A minibinder against cobalt-precorrin 5A hydrolase

The target, cobalt-precorrin 5A hydrolase from Nocardiaceae: MRKAPGVGKVPEGIWVGVGIRPEASADEIEAALGILDGTDEVLGIATLDRRVDHPALVEVARRRSVPIRGFAATDLAAVAVPTPSERVRDAVGSPAVAEAAAILAAGGGPLVVPKRSYRSVTVAAARKVS

The starting binder, a helical design of 75 residues: MREFRRFVRSLFRQHRRNFGERITFRVVRREGRKLRRLIRKYRREYLREGRMSRRLRRRFADDFWEIVFDVVDFN

Here is the predicted structure of the unmutated complex.
Amino acid sequence: MRKAPGVGKVPEGIWVGVGIRPEASADEIEAALGILDGTDEVLGIATLDRRVDHPALVEVARRRSVPIRGFAATDLAAVAVPTPSERVRDAVGSPAVAEAAAILAAGGGPLVVPKRSYRSVTVAAARKVS
Amino acid sequence: MREFRRFVRSLFRQHRRNFGERITFRVVRREGRKLRRLIRKYRREYLREGRMSRRLRRRFADDFWEIVFDVVDFN
């Protein structure tokens, strides 16, 4: 069933990047995802490859019927993140796992939600380009 | 030993390029023990193999960047 457009163009979906500690719970991940508070379609969840089997993350992805993509730490480290003005004081364009993973999964698309942290979870979002 | 030390220096140089001096100091201050343990682990593997193979470099870099990202993501 196709959603009727409310505006002239349906935007491309987003990839949600997550950084999680081993103790993160599914409720914490869901709460962090709530920070995104968007109408954008979530295409998937991206994270560090050693986190793709994290039970809480697998459960959240299952609930939302989205894929999980993993990226090697060295690939995440190579991502250049444009410095948003709100991050200028404490960072020199530094990517977090959440930001770098979102960007890579989105095909290099723009970071639309910069890093936001909640307890053991960090989230970010990037718009898919294509 | 020169090859190993060159690679370790390249990782820290890349870290400073990516995250700057302030975050580099934070990582070293907070995770110094993990970093030293990691360097010792890969020094032993380097001595066992006799060279810094592509596989060894990739594994070392992956472990290094995971330590960095734990600091960056949650600090």
């Amino acid at each position: 069933m196709r959603k009727a457009p409310g505006v002239g163009k349906v935007p491309e979906g987003i990839w949600v990047g997550v950084g999680i500690r081993p103790e993160a719970s599914a409720d914490e991940i869901e709460a962090a995802l709530g920070i995104l508070d968007g109408t954008d379609e979530v295409l998937g969840i991206a994270t560090l490859d050693r986190r793709v089997d994290h039970p809480a993350l697998v459960e959240v992805a299952r609930r939302r019927s989205v894929p999980i993509r993993g990226f090697a730490a060295t690939d995440l480290a190579a991502v250049a993140v444009p410095t948003p003005s709100e991050r200028v004081r404490d960072a020199v364009g530094s990517p977090a796992v959440a930001e770098a993973a979102a960007i890579l999964a989105a095909g290099g698309g723009p970071l639309v939600v910069p890093k936001r942290s909640y307890r053991s979870v960090t989230v970010a979002a990037a718009r898919k380009v294509s | 030993m020169r090859e190993f030390r060159r690679f370790v220096r390249s990782l820290f140089r890349q870290h400073r390029r990516n995250f700057g001096e302030r975050i580099t100091f934070r990582v070293v201050r907070r995770e110094g023990r993990k970093l030293r343990r990691l360097i010792r682990k890969y020094r032993r593997e380097y001595l066992r193999e006799g060279r810094m193979s592509r596989r060894l470099r990739r594994r070392f870099a992956d472990d290094f960047w995971e330590i960095v990202f734990d600091v960056v993501d949650f600090n």

The site on the target combines a small nonpolar surface (A73, L76, A77, A96 and V97), strand residues such as I20, V121 and T122, and the basic residues R21, R50 and K115. The binder lays its third helix across this surface, with W65 and F69 on the nonpolar part and acidic side chains paired with the target's R21 and R50. The binder's F74 follows in a loop, while N18 and F19 reach in from the first helix.

All structures here, and all verdicts on whether binding rises, falls or holds, are computed rather than measured. Each mutant is built on and compared with the baseline, the best design up to that point.

Mutant D73->E behaves in the prediction as a binder equivalent to the baseline. The aspartate, at the end of the third helix, packs against the target's A96 and V97 and hydrogen-bonds to V97 and T122. The longer glutamate also reaches the target's G19, K115 and the backbone of A98. Those gains may be offset elsewhere, since the binder's D70 loses its salt bridge to R21 and its V72 leaves A96. The aspartate stays.

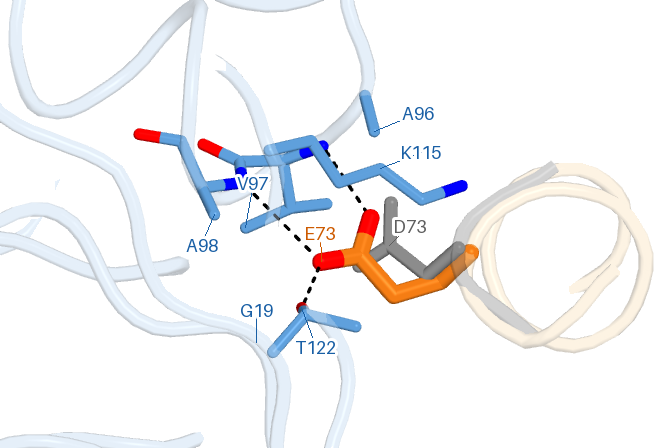
D73->E beside the target's G19, A96, V97, A98, K115 and T122, with the old side chain gray, the new one orange and target residues blue. Here and below, any dashes link polar atoms that lie close in one sampled model; the text counts only contacts that most of the models share.

The H15->L + N18->R + D62->N mutant should bind more tightly than the baseline, by prediction. Position 15 has no lasting contact with either side chain. Arginine 18 keeps the asparagine's hydrogen bond to the target's A77 backbone and adds bonds to V79 and S94, and a long donor is well suited to exposed carbonyls. Asparagine 62 trades bonds with the target's T74 for one to the A73 backbone. The arginine is a plausible contributor, though the replacements are not separated. All three enter the baseline, despite lost salt bridges from the binder's D63 and D70.

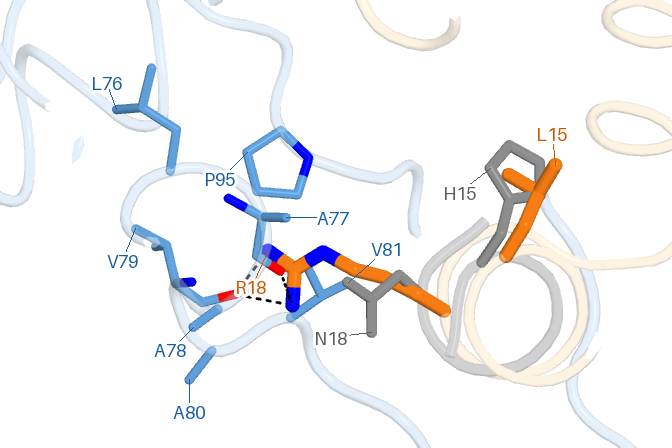
N18->R and H15->L, with the target's L76 to V81 and P95.

As for D73->Y, the binder is predicted to end up binding worse. The tyrosine only grazes the target's S94, giving up the aspartate's packing and its bonds to V97 and T122, and the binder's V72 also loses hold of A96 and K115. The ring is probably too bulky for a spot that accepts either acid.

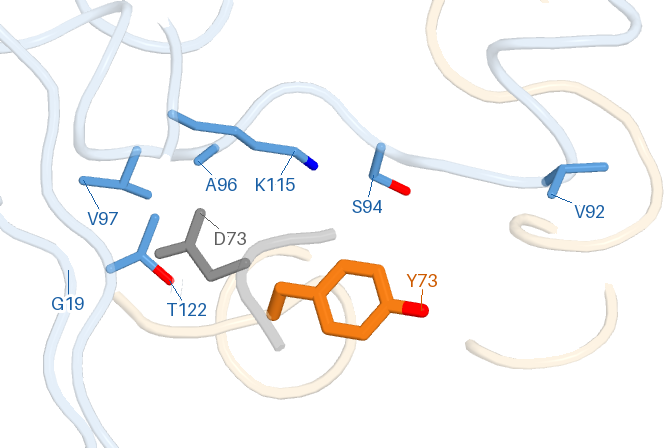
D73->Y, with the target's S94, A96, V97, K115 and T122.

The R18->F replacement greatly reduces predicted affinity, and the model finds no reliable placement for the binder. A phenyl ring cannot donate the hydrogen bonds that the arginine gives to the target's A77 and V79 backbone, which suggests that these help anchor the first helix.

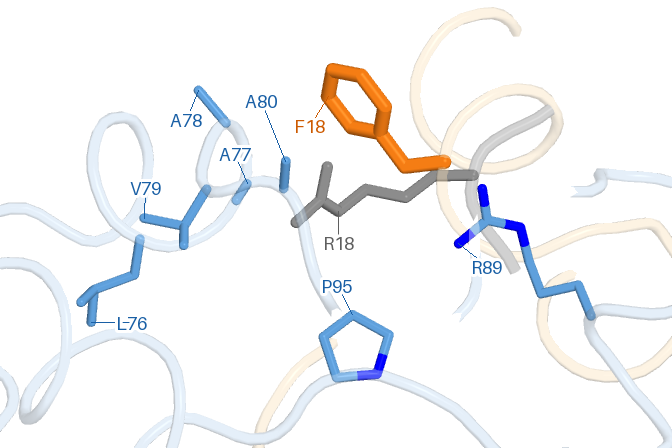
R18->F, with the target's L76 to A80 and P95.

Consider F74->Y, which tends to leave modelled binding alone. The phenylalanine rests against the target's I20, R21, S120 and V121, whereas the tyrosine keeps only R21. The binder's V72 loses contacts too, and its R18 gains a bond to the target's L76 backbone. The contacts do not readily explain the even result. Phenylalanine is retained.

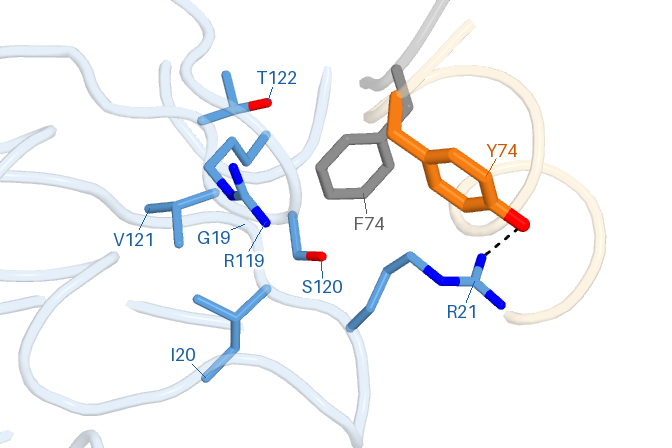
F74->Y, with the target's I20, R21, S120 and V121.

Mutant F19->L + R22->N + F74->S behaves as a compromised binder in the prediction. Leucine 19 still meets the target's S94, and position 22, in the second helix, had little contact to lose. Serine 74, however, merely brushes the target's R21, and the binder shifts on the site. Loss of the ring at 74 is a likely cause, though it is not tested alone.

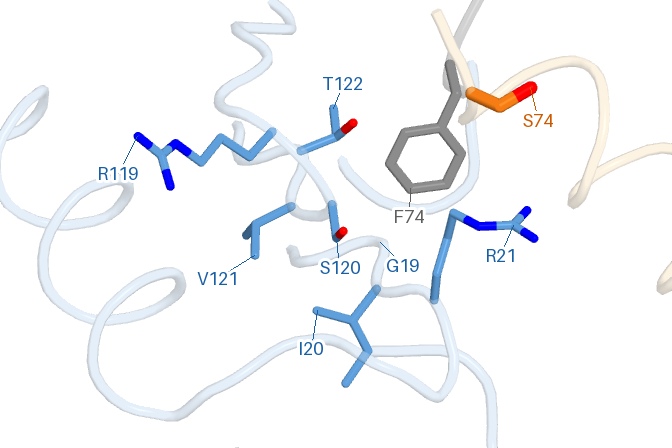
F74->S, with the target's I20, R21, S120 and V121.

The R18->Y + N62->L + F69->E mutant is expected to bind far less tightly than the baseline, and it has no dependable docked arrangement. It removes the donors at 18 and 62 that bond to the target's backbone, and puts a charge where the binder's F69 covered the target's L76, A77, A96 and V97. Any of these could be costly, and a ring at 18 has already done badly alone.

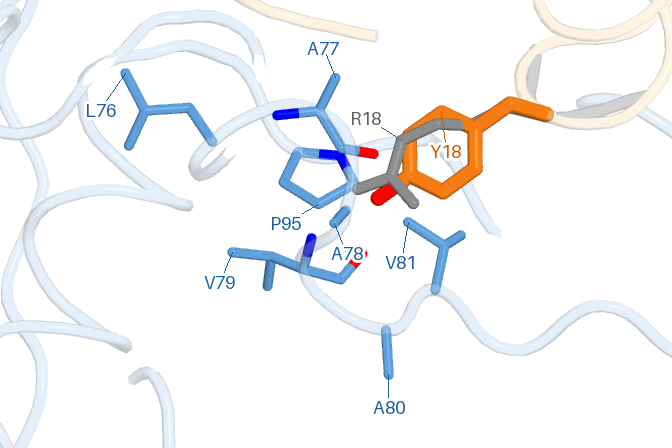
R18->Y, laid onto the earlier design's pose, with the target's L76 to V81 and P95.

As for N62->I + V72->L + F74->L, predicted binding ends up much worse, with the binder's position left uncertain. Isoleucine cannot reproduce the asparagine's bond to the target's A73, leucine 72 adds bulk beside the target's A96, and position 74 loses its ring. The blame cannot be divided among them.

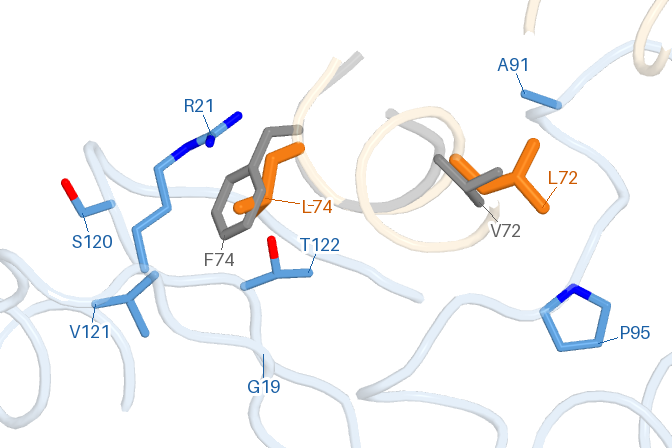
F74->L and V72->L, with the target's G19, R21, P95, S120 and V121.

The I23->V + F69->L + F74->I replacements reduce computed affinity. Position 23 makes no steady contact before or after. Leucine 69 touches the target's A73, L76 and V97 but no longer A77 or A96, and isoleucine 74 keeps only R21. Both remain nonpolar, so the loss hints that ring size or shape matters in at least one place.

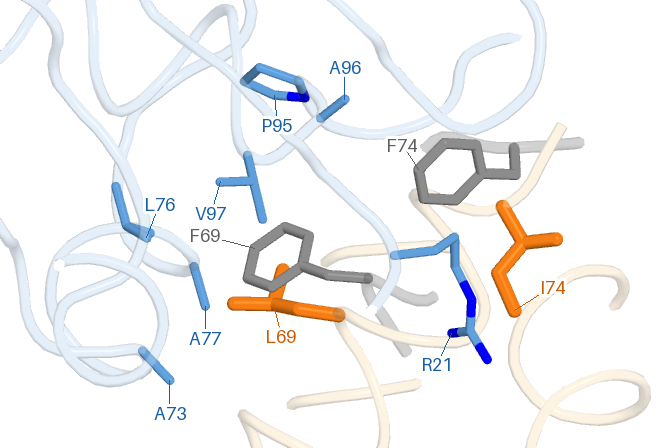
F69->L and F74->I, with the target's R21, L76, A77, A96 and V97.

Consider W65->S + D73->L + N75->I, which sharply worsens predicted binding and yields no trustworthy complex. Serine is too small to cover the target's A73, T74 and A77 as the tryptophan does, and leucine lacks the carboxylate that suits the backbone around the target's V97. The binder's terminal N75 only skims K115, so the first two replacements are the likelier causes.

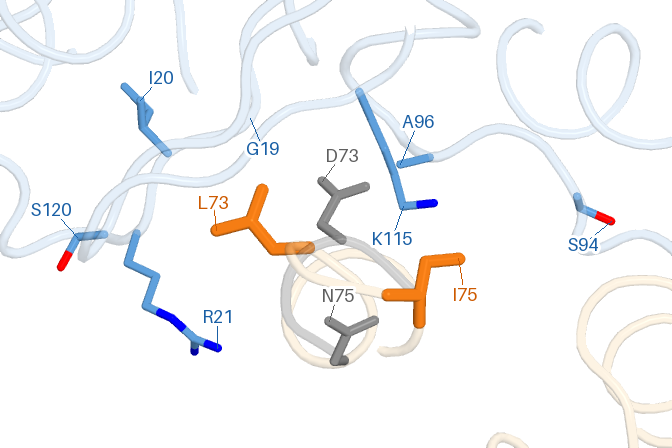
D73->L and N75->I, with the target's G19, R21, A96, K115 and S120.

Mutant D70->Y behaves, in the model, much like the baseline. The binder's D70 by now makes only glancing contact with the target's R21, and the tyrosine does the same. With little apparently at stake here, the replacement is not kept.

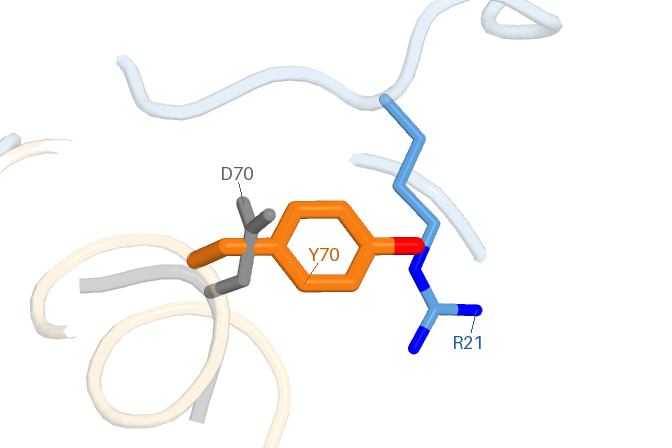
D70->Y, with the target's R21.

The E66->N mutant is predicted to bind more tightly than the baseline. The glutamate, in the third helix, forms a salt bridge with the target's R50 and packs on L48, but it also lies close to the target's acidic D49. Neutral asparagine still rests against R50, and relief from repulsion may outweigh the lost bridge. The binder's R18 also gains a bond to the target's P95 backbone, and its F74 reaches G19. N66 joins the baseline.

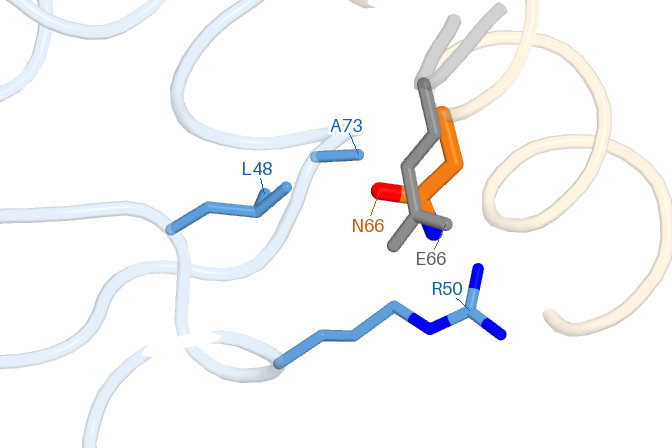
E66->N, with the target's L48, R50 and A73.

As for R17->T + F69->L + N75->S, the binder ends up with far worse predicted binding. Positions 17 and 75 are marginal to the interface with either side chain. Leucine 69 again gives up the target's A77 and A96, and the new contacts of the binder's R18 and F74 disappear. The recurrence points toward F69, although neither leucine mutant isolates it.

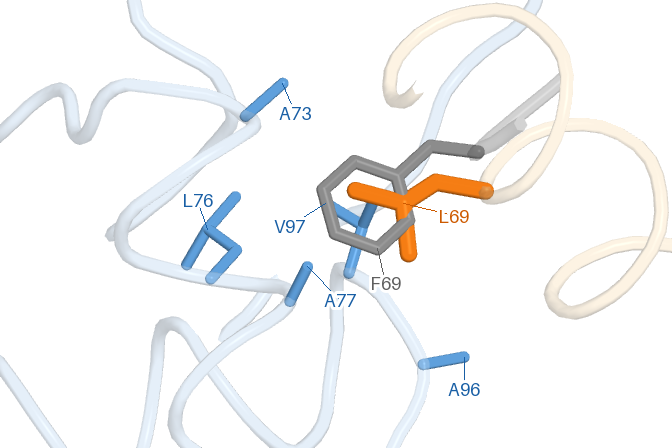
F69->L, with the target's A73, L76, A77, A96 and V97.

The F19->Y replacement enhances predicted affinity. The ring, on the first helix, still packs against the target's S94, and the tyrosine adds a hydrogen bond to the backbone of P95. The hydroxyl probably satisfies an exposed carbonyl at no cost in packing. Y19 is carried forward.

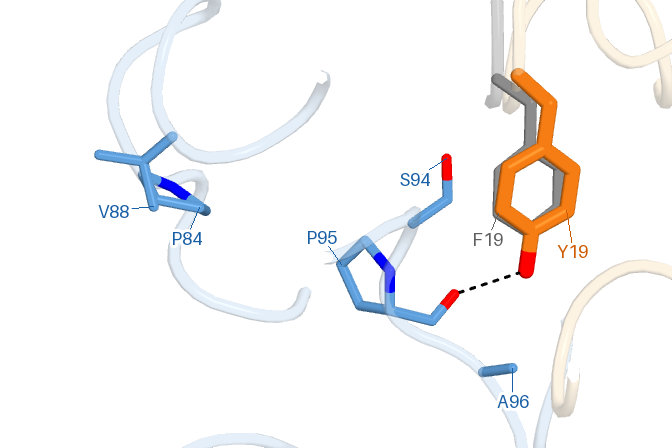
F19->Y, with the target's S94, P95 and A96.

Consider N62->D + N66->D + V72->F, which is computed to worsen binding greatly and leaves the binder without a settled position. Aspartate 62 cannot donate the amide's hydrogen bonds to the backbone at the target's A73 and T74, though the starting design docked with it. Aspartate 66 restores a negative charge near the target's D49, and phenylalanine 72 may crowd the approach to the target's K115. Their separate effects are unknown.

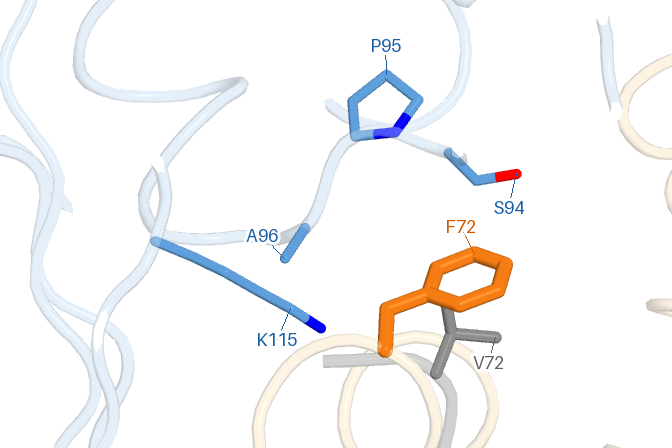
V72->F, with the target's S94, P95, A96 and K115.

Mutant A61->H + W65->F + D73->E behaves as a greatly improved binder in the prediction. Histidine 61 packs against and hydrogen-bonds to the target's T74, which alanine hardly reached. Phenylalanine 65 preserves the packing on the target's A73 and A77, and glutamate 73 again extends to G19, A98 and K115. The binder's R58 and N62 also close onto T74, and R58 forms a salt bridge with the target's D75. Since D73->E was neutral on an earlier baseline, the gain may come from the region around T74 or from the combination. All three are kept.

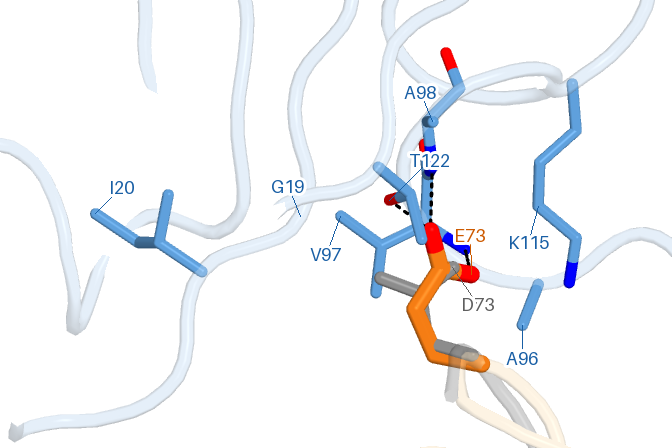
D73->E, with the target's G19, A96, V97, A98, K115 and T122.

This last mutant is the best design, with a confidently modelled interface and predicted binding far better than at the start. Its sequence: MREFRRFVRSLFRQLRRRYGERITFRVVRREGRKLRRLIRKYRREYLREGRMSRRLRRRFHNDFFNIVFDVVEFN

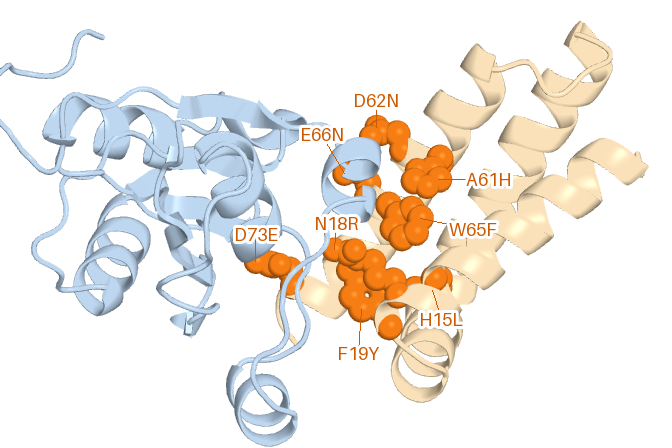
The final complex, with the target pale blue, the binder pale orange and side chains that differ from the start as orange spheres.

For this target, the predictions favor an aromatic core ringed by hydrogen bonds, many of them to the target's backbone. On the binder's third helix, F69 covers the nonpolar surface from the target's A73 to V97, with a second ring at 65. An acid at binder position 73 engages the target's V97 and T122, valine is the only residue at 72 seen in a favored design, and position 74 accepts phenylalanine or tyrosine. On the first helix, arginine at 18 and tyrosine at 19 supply donors to the backbone at the target's A77, V79 and P95. The binder's R58, H61 and N62 gather around the target's T74 and D75, and a neutral amide suits position 66.

The predictions disfavor rings at 18 and 73, and glutamate at 66 beside the target's D49, even with a salt bridge on offer. Less certainly, because these changes came only in combinations, they argue against nonaromatic residues at 65, 69 and 74, greater bulk at 72 and nonpolar residues at 62.